The target was a putative MarR family transcriptional regulator from Rhodococcus: MERSRGLPTDRPAVGQLLVRLLHEFRRELSEPMAARGYGDIRPPHLQIFGNIGWDGRRLTEIAARAELSLSAASELINDLEELGYVERVPDARDRRAKLVVPTVRGRQALQDAAVRVAEIERHWGSLVGHDRFDDACYLLSSLLDELNPEGR

The starting binder was an antibody Fv: VH: QVQLVQSGAEVKKPGSSVKVSCKASGGYFRYHEYHWVRQAPGQGLEWMGGIDPKDGTTDYNQRFKGRVTITADESTSTAYMELSSLRSEDTAVYYCARLENFWFGLTVIAYWGQGTLVTVSS VL: DIVMTQTPLSLSVTPGQPASISCRSSQSKVSPYGSALYHWYLQKPGQSPQLLIYFTSYRASGVPDRFSGSGSGTDFTLKISRVEAEDVGVYYCMQQLGSPYTFGQGTKLEIK

Structure prediction before any mutation:
Amino acid sequence: MERSRGLPTDRPAVGQLLVRLLHEFRRELSEPMAARGYGDIRPPHLQIFGNIGWDGRRLTEIAARAELSLSAASELINDLEELGYVERVPDARDRRAKLVVPTVRGRQALQDAAVRVAEIERHWGSLVGHDRFDDACYLLSSLLDELNPEGR
Amino acid sequence: QVQLVQSGAEVKKPGSSVKVSCKASGGYFRYHEYHWVRQAPGQGLEWMGGIDPKDGTTDYNQRFKGRVTITADESTSTAYMELSSLRSEDTAVYYCARLENFWFGLTVIAYWGQGTLVTVSS
Amino acid sequence: DIVMTQTPLSLSVTPGQPASISCRSSQSKVSPYGSALYHWYLQKPGQSPQLLIYFTSYRASGVPDRFSGSGSGTDFTLKISRVEAEDVGVYYCMQQLGSPYTFGQGTKLEIK
């Protein structure tokens, strides 16, 4: 059977949609961010950055939230630290523990990325209808809630 | 499009309570925080507190010393603010507002209701 | 509580001329690496406040490009390159760094 020719649908499978949309999202994010002076970081750095939070978190918590191994998360955080976007500081309540916190430059990059993402969503909404785009995003959010039930 | 429609003006006596409602349109009520800001006649804006309807978490301006209670009802997409032990200086326009969410957990107070005048007089 | 101090408190401007409003945060422990979650609101006569500038320098949807925001540390500025009649109202700066959230006293802009 030639599965791609015999499919009853005329759309990609959901996994293909997600991969292609992630690629388009990353492209629309990275070019304007590079133009603003953040060309030394890649989209995976920005995504792990969101799991650091504004006030910082321990590396183990960042890795868990990003769904990465500790070593993969550590490598991305080390890159960000070397580039001056984050730093490790002692946890005020437990000096033997370290928090990964954004620097001033890191907070600016995070803020600029957040605004750019809002622009991307406005752009994509204009292509398919803003209400339809919003409904699709909330449907995806509801699906994620079902796959990982709140409070379990 | 987000719209916040508040309940009508009220006249209250000192020592009583007022409960102002704020109905949100546009769906997705549980995914946004709702905050309350008041403005006394001829004066500036004063933040009172806010609520996250998802889990009922509240944050209050301590200036009100527990006189303010903010609640949310997902089934009607309505947020409420109750102010108790009213005094004449509580005479103000009370605004509800909804936060806009940005990536990475950033937010901004972005959408405002029309305001509700509460007059406290004997 | 963080106090937001605006200057001037009143501003009278000839149409077509620029205007500038300053706002200073009282946060004495501003980190050298600080986070500036500061916003500007306009309240036109008889209306609810409306978001004008967020995150110090980004214009809200529908806000004309004659409005600009800037700032660093504890000092923030709203500029209007060419004031128009529709710009009359009271301008408030606001901080969202910490609870309680606080507004400046307001700057009343009038047309001369």

The site was largely helical. Heavy Phe102, Trp103, Phe104 and Leu106 in CDR-H3 lay against the target helix spanning Leu110 to Ala118, also reaching target Gly50 and the loop residue Trp54. Light Phe55 and Tyr58 met the same helix, and light Ser35 touched target Trp54. Heavy CDR-H1 covered another helical patch at target Asp135 and Tyr138.

Residues are numbered sequentially along each chain, not by an antibody scheme. All structures and outcomes here are computed predictions, plausible but untested by experiment.

## Variant 1: light F55D

Light F55D in CDR-L2 produced far looser predicted binding than the starting baseline. Phe55 had rested against target Val115, and with aspartate the model found no reliable placement for the binder. Putting a short, charged side chain beside valine probably cost both hydrophobic contact and solvation.

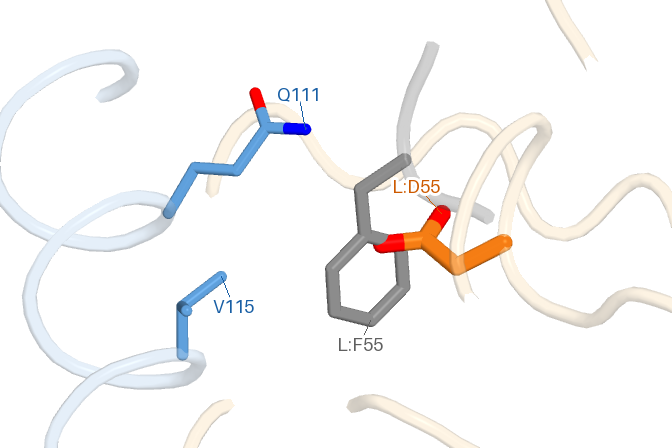
Light F55D, with the old side chain in gray, the new one in orange, and target Gln111 and Val115 in blue. Each close-up shows one of several predicted models, with close polar atoms joined by dashes; the discussion ignores those that don't recur across predictions.

## Variant 2: heavy F104Q

Under heavy F104Q in CDR-H3, predicted affinity held about steady. Phe104 had packed against target Gly50, Leu110 and Ala113. Glutamine kept only Gly50 of these, but hydrogen-bonded to its backbone and used its own backbone to bond with target Trp54. The polar contacts seemed to offset the lost packing, suggesting that the ring was dispensable. The change was not kept.

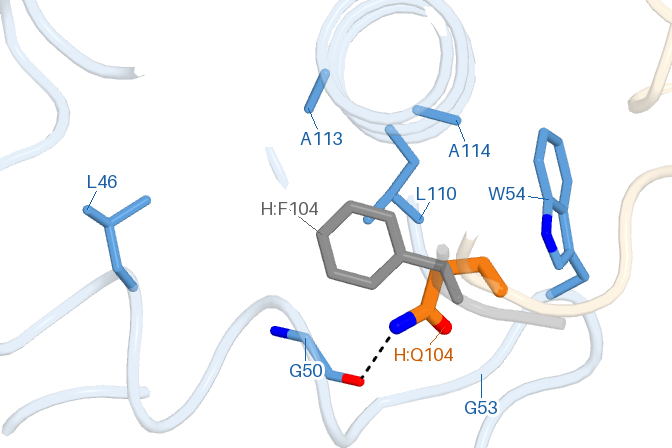
Heavy F104Q among target residues including Gly50, Trp54, Leu110 and Ala113.

## Variant 3: light Y58M

The light Y58M variant was predicted to bind far less strongly. In CDR-L2, Tyr58 had hydrogen-bonded to target Asp112 while leaning on Val115. Methionine left the complex without a dependable pose. It offered a nonpolar surface but neither ring nor hydroxyl, so it probably could not do both jobs.

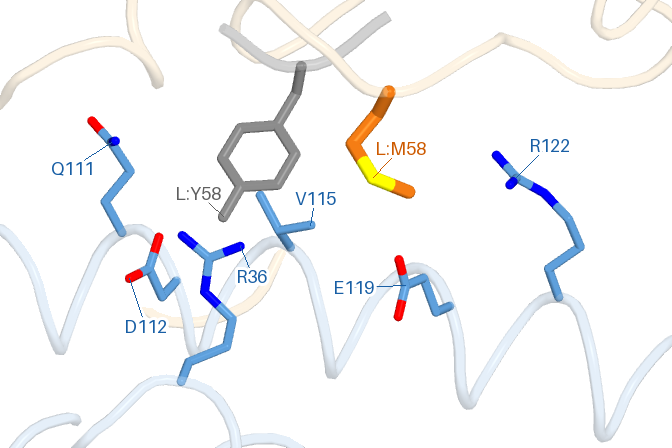
Light Y58M with nearby target residues, including Asp112 and Val115.

## Variant 4: light S35R

Versus the baseline, light S35R in CDR-L1 bound about equally well in the model. Serine had packed against and hydrogen-bonded to target Trp54, whereas arginine found no lasting partner. Heavy His32 also lost its bond to target Tyr138. Light Tyr33 picked up contact with target Trp54, which may have compensated. Serine stayed.

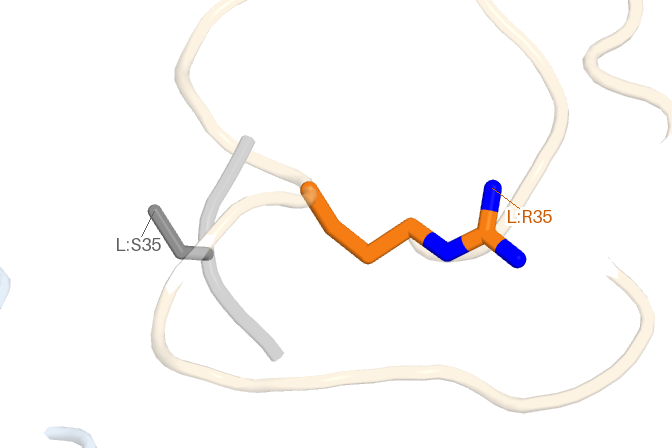
Light S35R, with the old binder laid onto the new pose and no target residue close enough to draw.

## Variant 5: heavy K54R

Heavy K54R in CDR-H2 gave predicted binding roughly equivalent to the baseline's. Neither lysine nor arginine held a steady target contact, and the positive charge was preserved. Light Ser35 and Ala36 rearranged their contacts around target Trp54 and Gln111 without evident benefit, and lysine was retained.

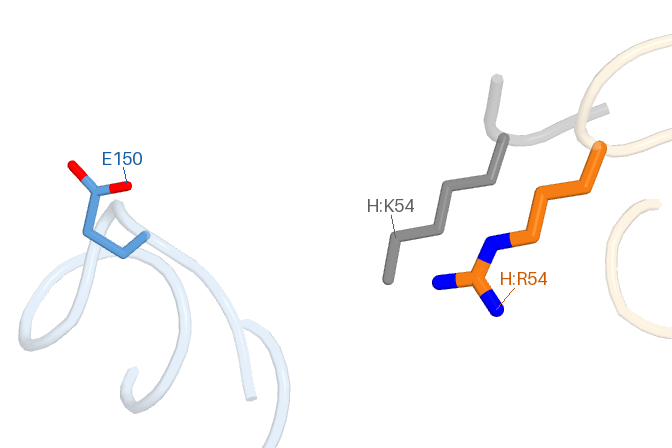
Heavy K54R shown with target Glu150.

## Variant 6: light G34R

Under light G34R in CDR-L1, predicted affinity went up. Glycine had only grazed target Arg107, while arginine lay against Asp55 in the target loop and formed a salt bridge with it. Light Tyr33 gained packing with target Val89 and Leu99, and the backbone of light Ser35 bonded to target Trp54. The long, positive side chain probably anchored CDR-L1 and helped its neighbors settle. This variant became the baseline.

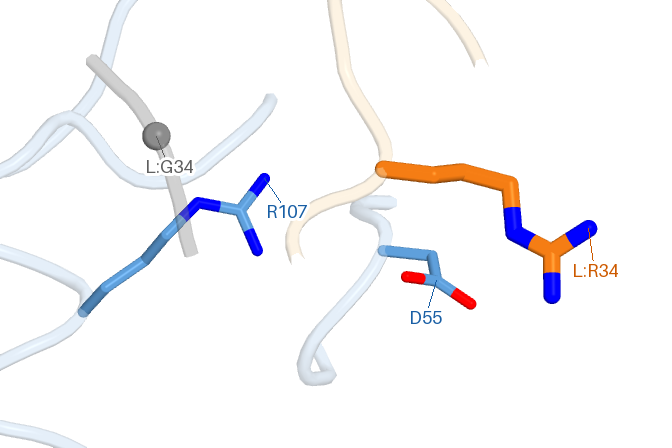
Light G34R with target Asp55 and Arg107, the old binder laid onto the new pose.

## Variant 7: light R34S

The light R34S variant was expected to bind less strongly than the new baseline. Serine made no persistent contact, the salt bridge to target Asp55 disappeared, and the pose shifted. The contacts just gained by light Tyr33 and Ser35 went too, and new hydrogen bonds to target Gln111 apparently fell short of replacing them. This supported an anchoring role for light Arg34, which stayed.

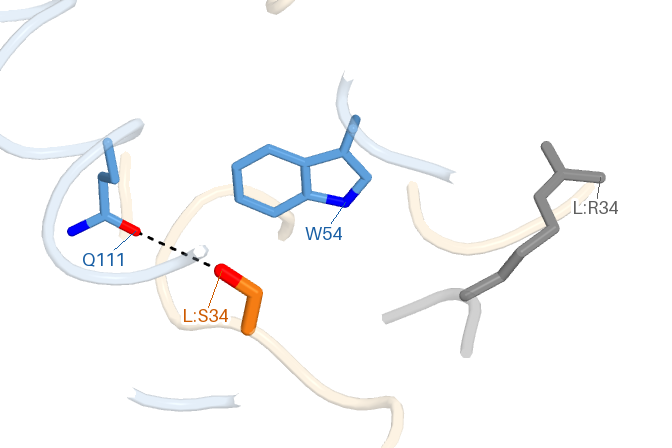
Light R34S with target Trp54 and Gln111, the old binder superposed on the new pose.

## Variant 8: heavy F104G

Versus the baseline, heavy F104G bound better in the model. The ring had contacted target Gly50, Leu110, Ala113 and Ala114, whereas glycine merely brushed Gly50, Gly53 and Trp54. However, heavy Trp103 gained packing with target Phe49, and light Leu37 with target Gln111, while two other CDR-L1 contacts were lost.

Since glutamine had earlier been neutral here, losing the ring alone seemed an incomplete explanation. Glycine's small size or backbone freedom may have let heavy Trp103 seat better. The change was carried forward alongside light G34R.

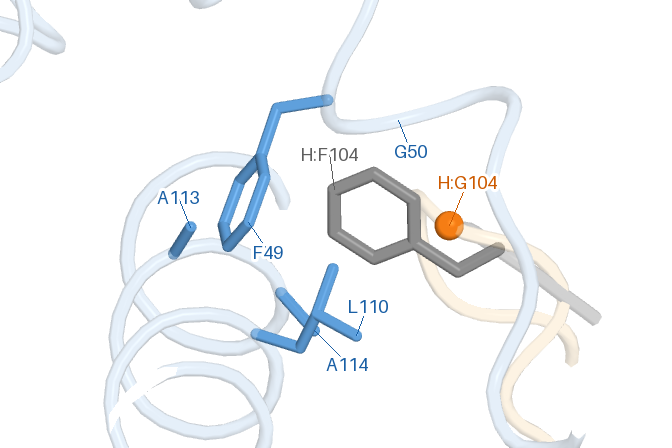
Heavy F104G with target Phe49, Gly50, Leu110, Ala113 and Ala114.

## Variant 9: heavy R30S

Compared with the updated baseline, heavy R30S in CDR-H1 produced much looser predicted binding. Arg30 by now formed a salt bridge with target Asp145, and the short, neutral serine made no stable contact. Light Ser35 also lost its hold on target Trp54 and Arg107, so the charge pair may have steadied the binder's whole orientation.

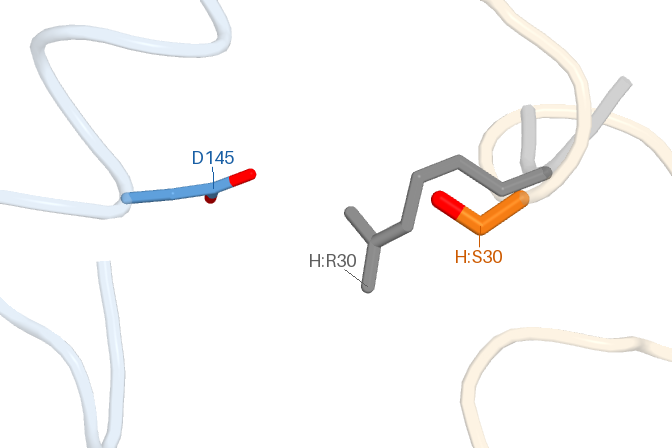
Heavy R30S shown with target Asp145.

## Variant 10: light S35R

Under light S35R, now made alongside the two retained changes, predicted affinity fell sharply. Serine had bonded through its backbone to target Trp54 and packed against Arg107; arginine only skimmed target Gln111. Despite some new contacts elsewhere, light Tyr33 lost target Val89, and heavy Leu106 lost target Gln111. The same change had been neutral in variant 4, which suggested that CDR-L1, as now seated, had less room for a long side chain.

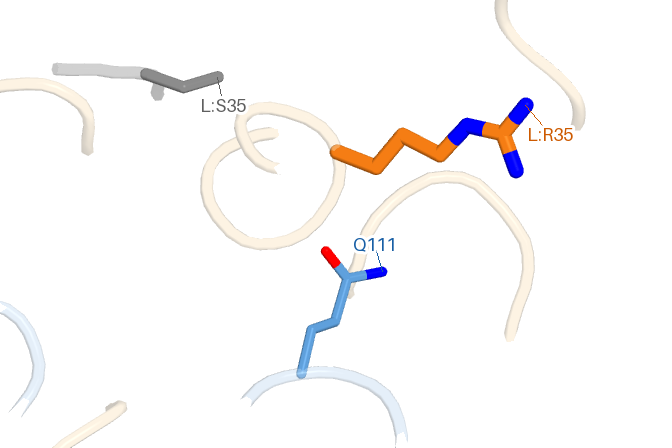
Light S35R with target Gln111, the old binder laid onto the new pose.

## Variant 11: light A36W

The light A36W variant was predicted to bind much less strongly. Ala36 in CDR-L1 had made only glancing contact with target Trp54, and with tryptophan no trustworthy arrangement of the complex emerged. There were thus no new contacts to interpret, though the bulky indole may have crowded the interface or distorted the loop.

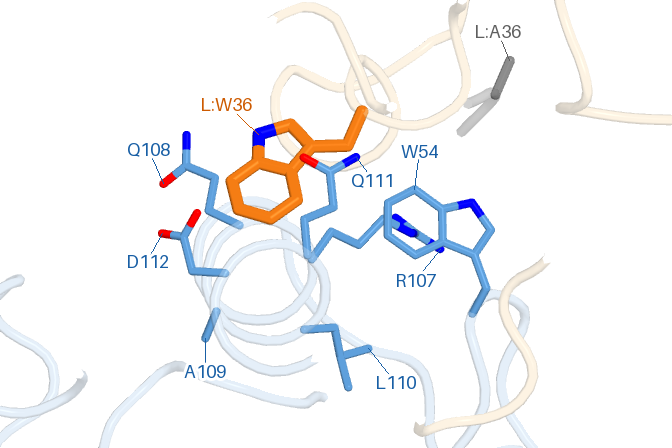
Light A36W laid onto the earlier pose, with target Trp54 and Arg107 through Asp112.

## Variant 12: heavy F102V

Versus the baseline, heavy F102V in CDR-H3 bound far worse in the model. Phenylalanine had spanned target Ala114 and Ala118, one helical turn apart, but valine reached only Ala114. CDR-L1 also lost contacts with target Val89, Arg107 and Trp54, although CDR-H1 gained some of its own. The two alanines probably formed a shallow surface better covered by a broad ring than by a short, branched side chain.

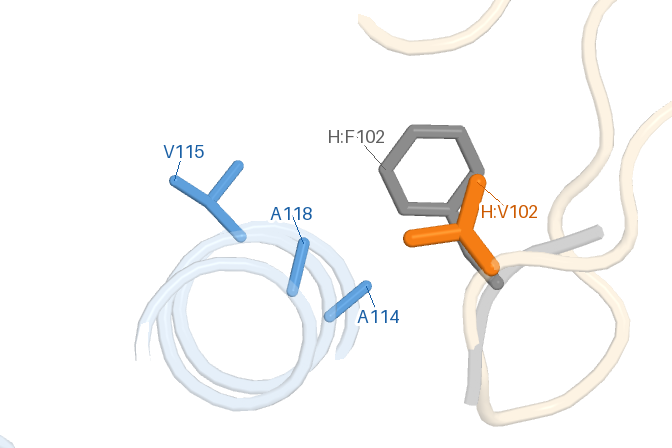
Heavy F102V with target Ala114, Val115 and Ala118.

## Variant 13: light S35Y

Light S35Y produced looser predicted binding than the baseline. Like arginine, tyrosine gave up serine's contacts with target Trp54 and Arg107 and scarcely reached Gln111. Light Tyr33 again lost target Val89, and heavy Leu106 lost target Gln111. The penalty was smaller, but similar losses from two chemically different residues pointed to size as the shared problem on this baseline.

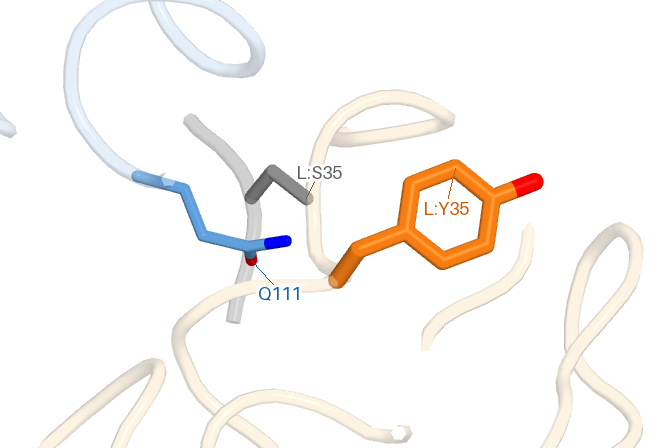
Light S35Y with target Gln111, the old binder superposed on the new pose.

## Variant 14: heavy G104P

Under heavy G104P, predicted affinity dropped steeply. Glycine had sat lightly against target Gly50, Gly53 and Trp54, and the proline variant could not be placed with confidence. Phenylalanine and glutamine had both fitted here, so bulk was an unlikely cause. Proline's constrained backbone and missing amide hydrogen more probably disrupted the shape of CDR-H3.

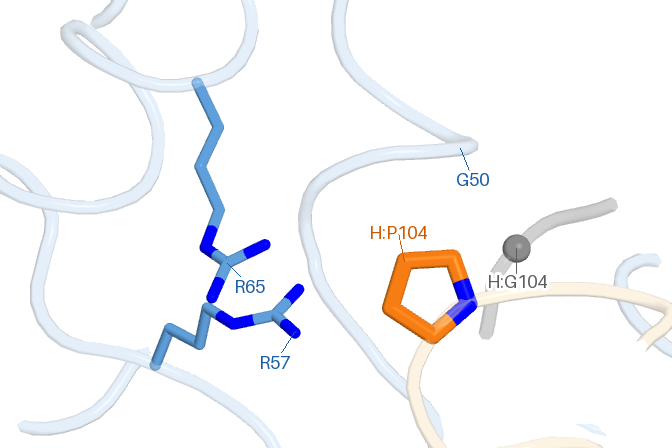
Heavy G104P laid onto the earlier pose, with target Gly50, Arg57 and Arg65.

## The final design and the target's preferences

The best design was variant 8, carrying light G34R/heavy F104G. It had a confidently modelled interface and was predicted to bind far better than the start.

Its sequence was: VH: QVQLVQSGAEVKKPGSSVKVSCKASGGYFRYHEYHWVRQAPGQGLEWMGGIDPKDGTTDYNQRFKGRVTITADESTSTAYMELSSLRSEDTAVYYCARLENFWGGLTVIAYWGQGTLVTVSS VL: DIVMTQTPLSLSVTPGQPASISCRSSQSKVSPYRSALYHWYLQKPGQSPQLLIYFTSYRASGVPDRFSGSGSGTDFTLKISRVEAEDVGVYYCMQQLGSPYTFGQGTKLEIK

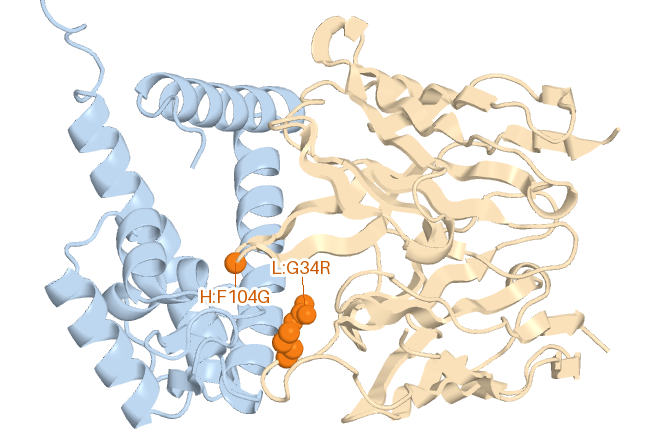
The whole final complex, with the target in pale blue, the binder in pale orange and the side chains that differ from the start as orange spheres.

The predictions favored aromatic cover over the target's central helical patch: heavy Phe102 on target Ala114 and Ala118, light Phe55 on target Val115, and light Tyr58 bridging target Val115 and Asp112. Heavy Trp103 and Leu106 completed this core, while heavy Tyr28, Tyr31 and His32 gathered around target Tyr138, although none of these five was varied.

Around the core, they favored long, positive side chains facing target aspartates, with light Arg34 at Asp55 and heavy Arg30 at Asp145. Heavy Lys54 also reached target Asp145 in the final model, but its importance in that setting went untested.

Small residues were preferred where the loops approached target Gly50 and Trp54: glycine at heavy 104, serine at light 35 and alanine at light 36. For the final design, the predictions argued against bulk at those two light positions, proline at heavy 104, shortening either salt-bridging arginine to serine, and giving up the rings at heavy 102, light 55 or light 58.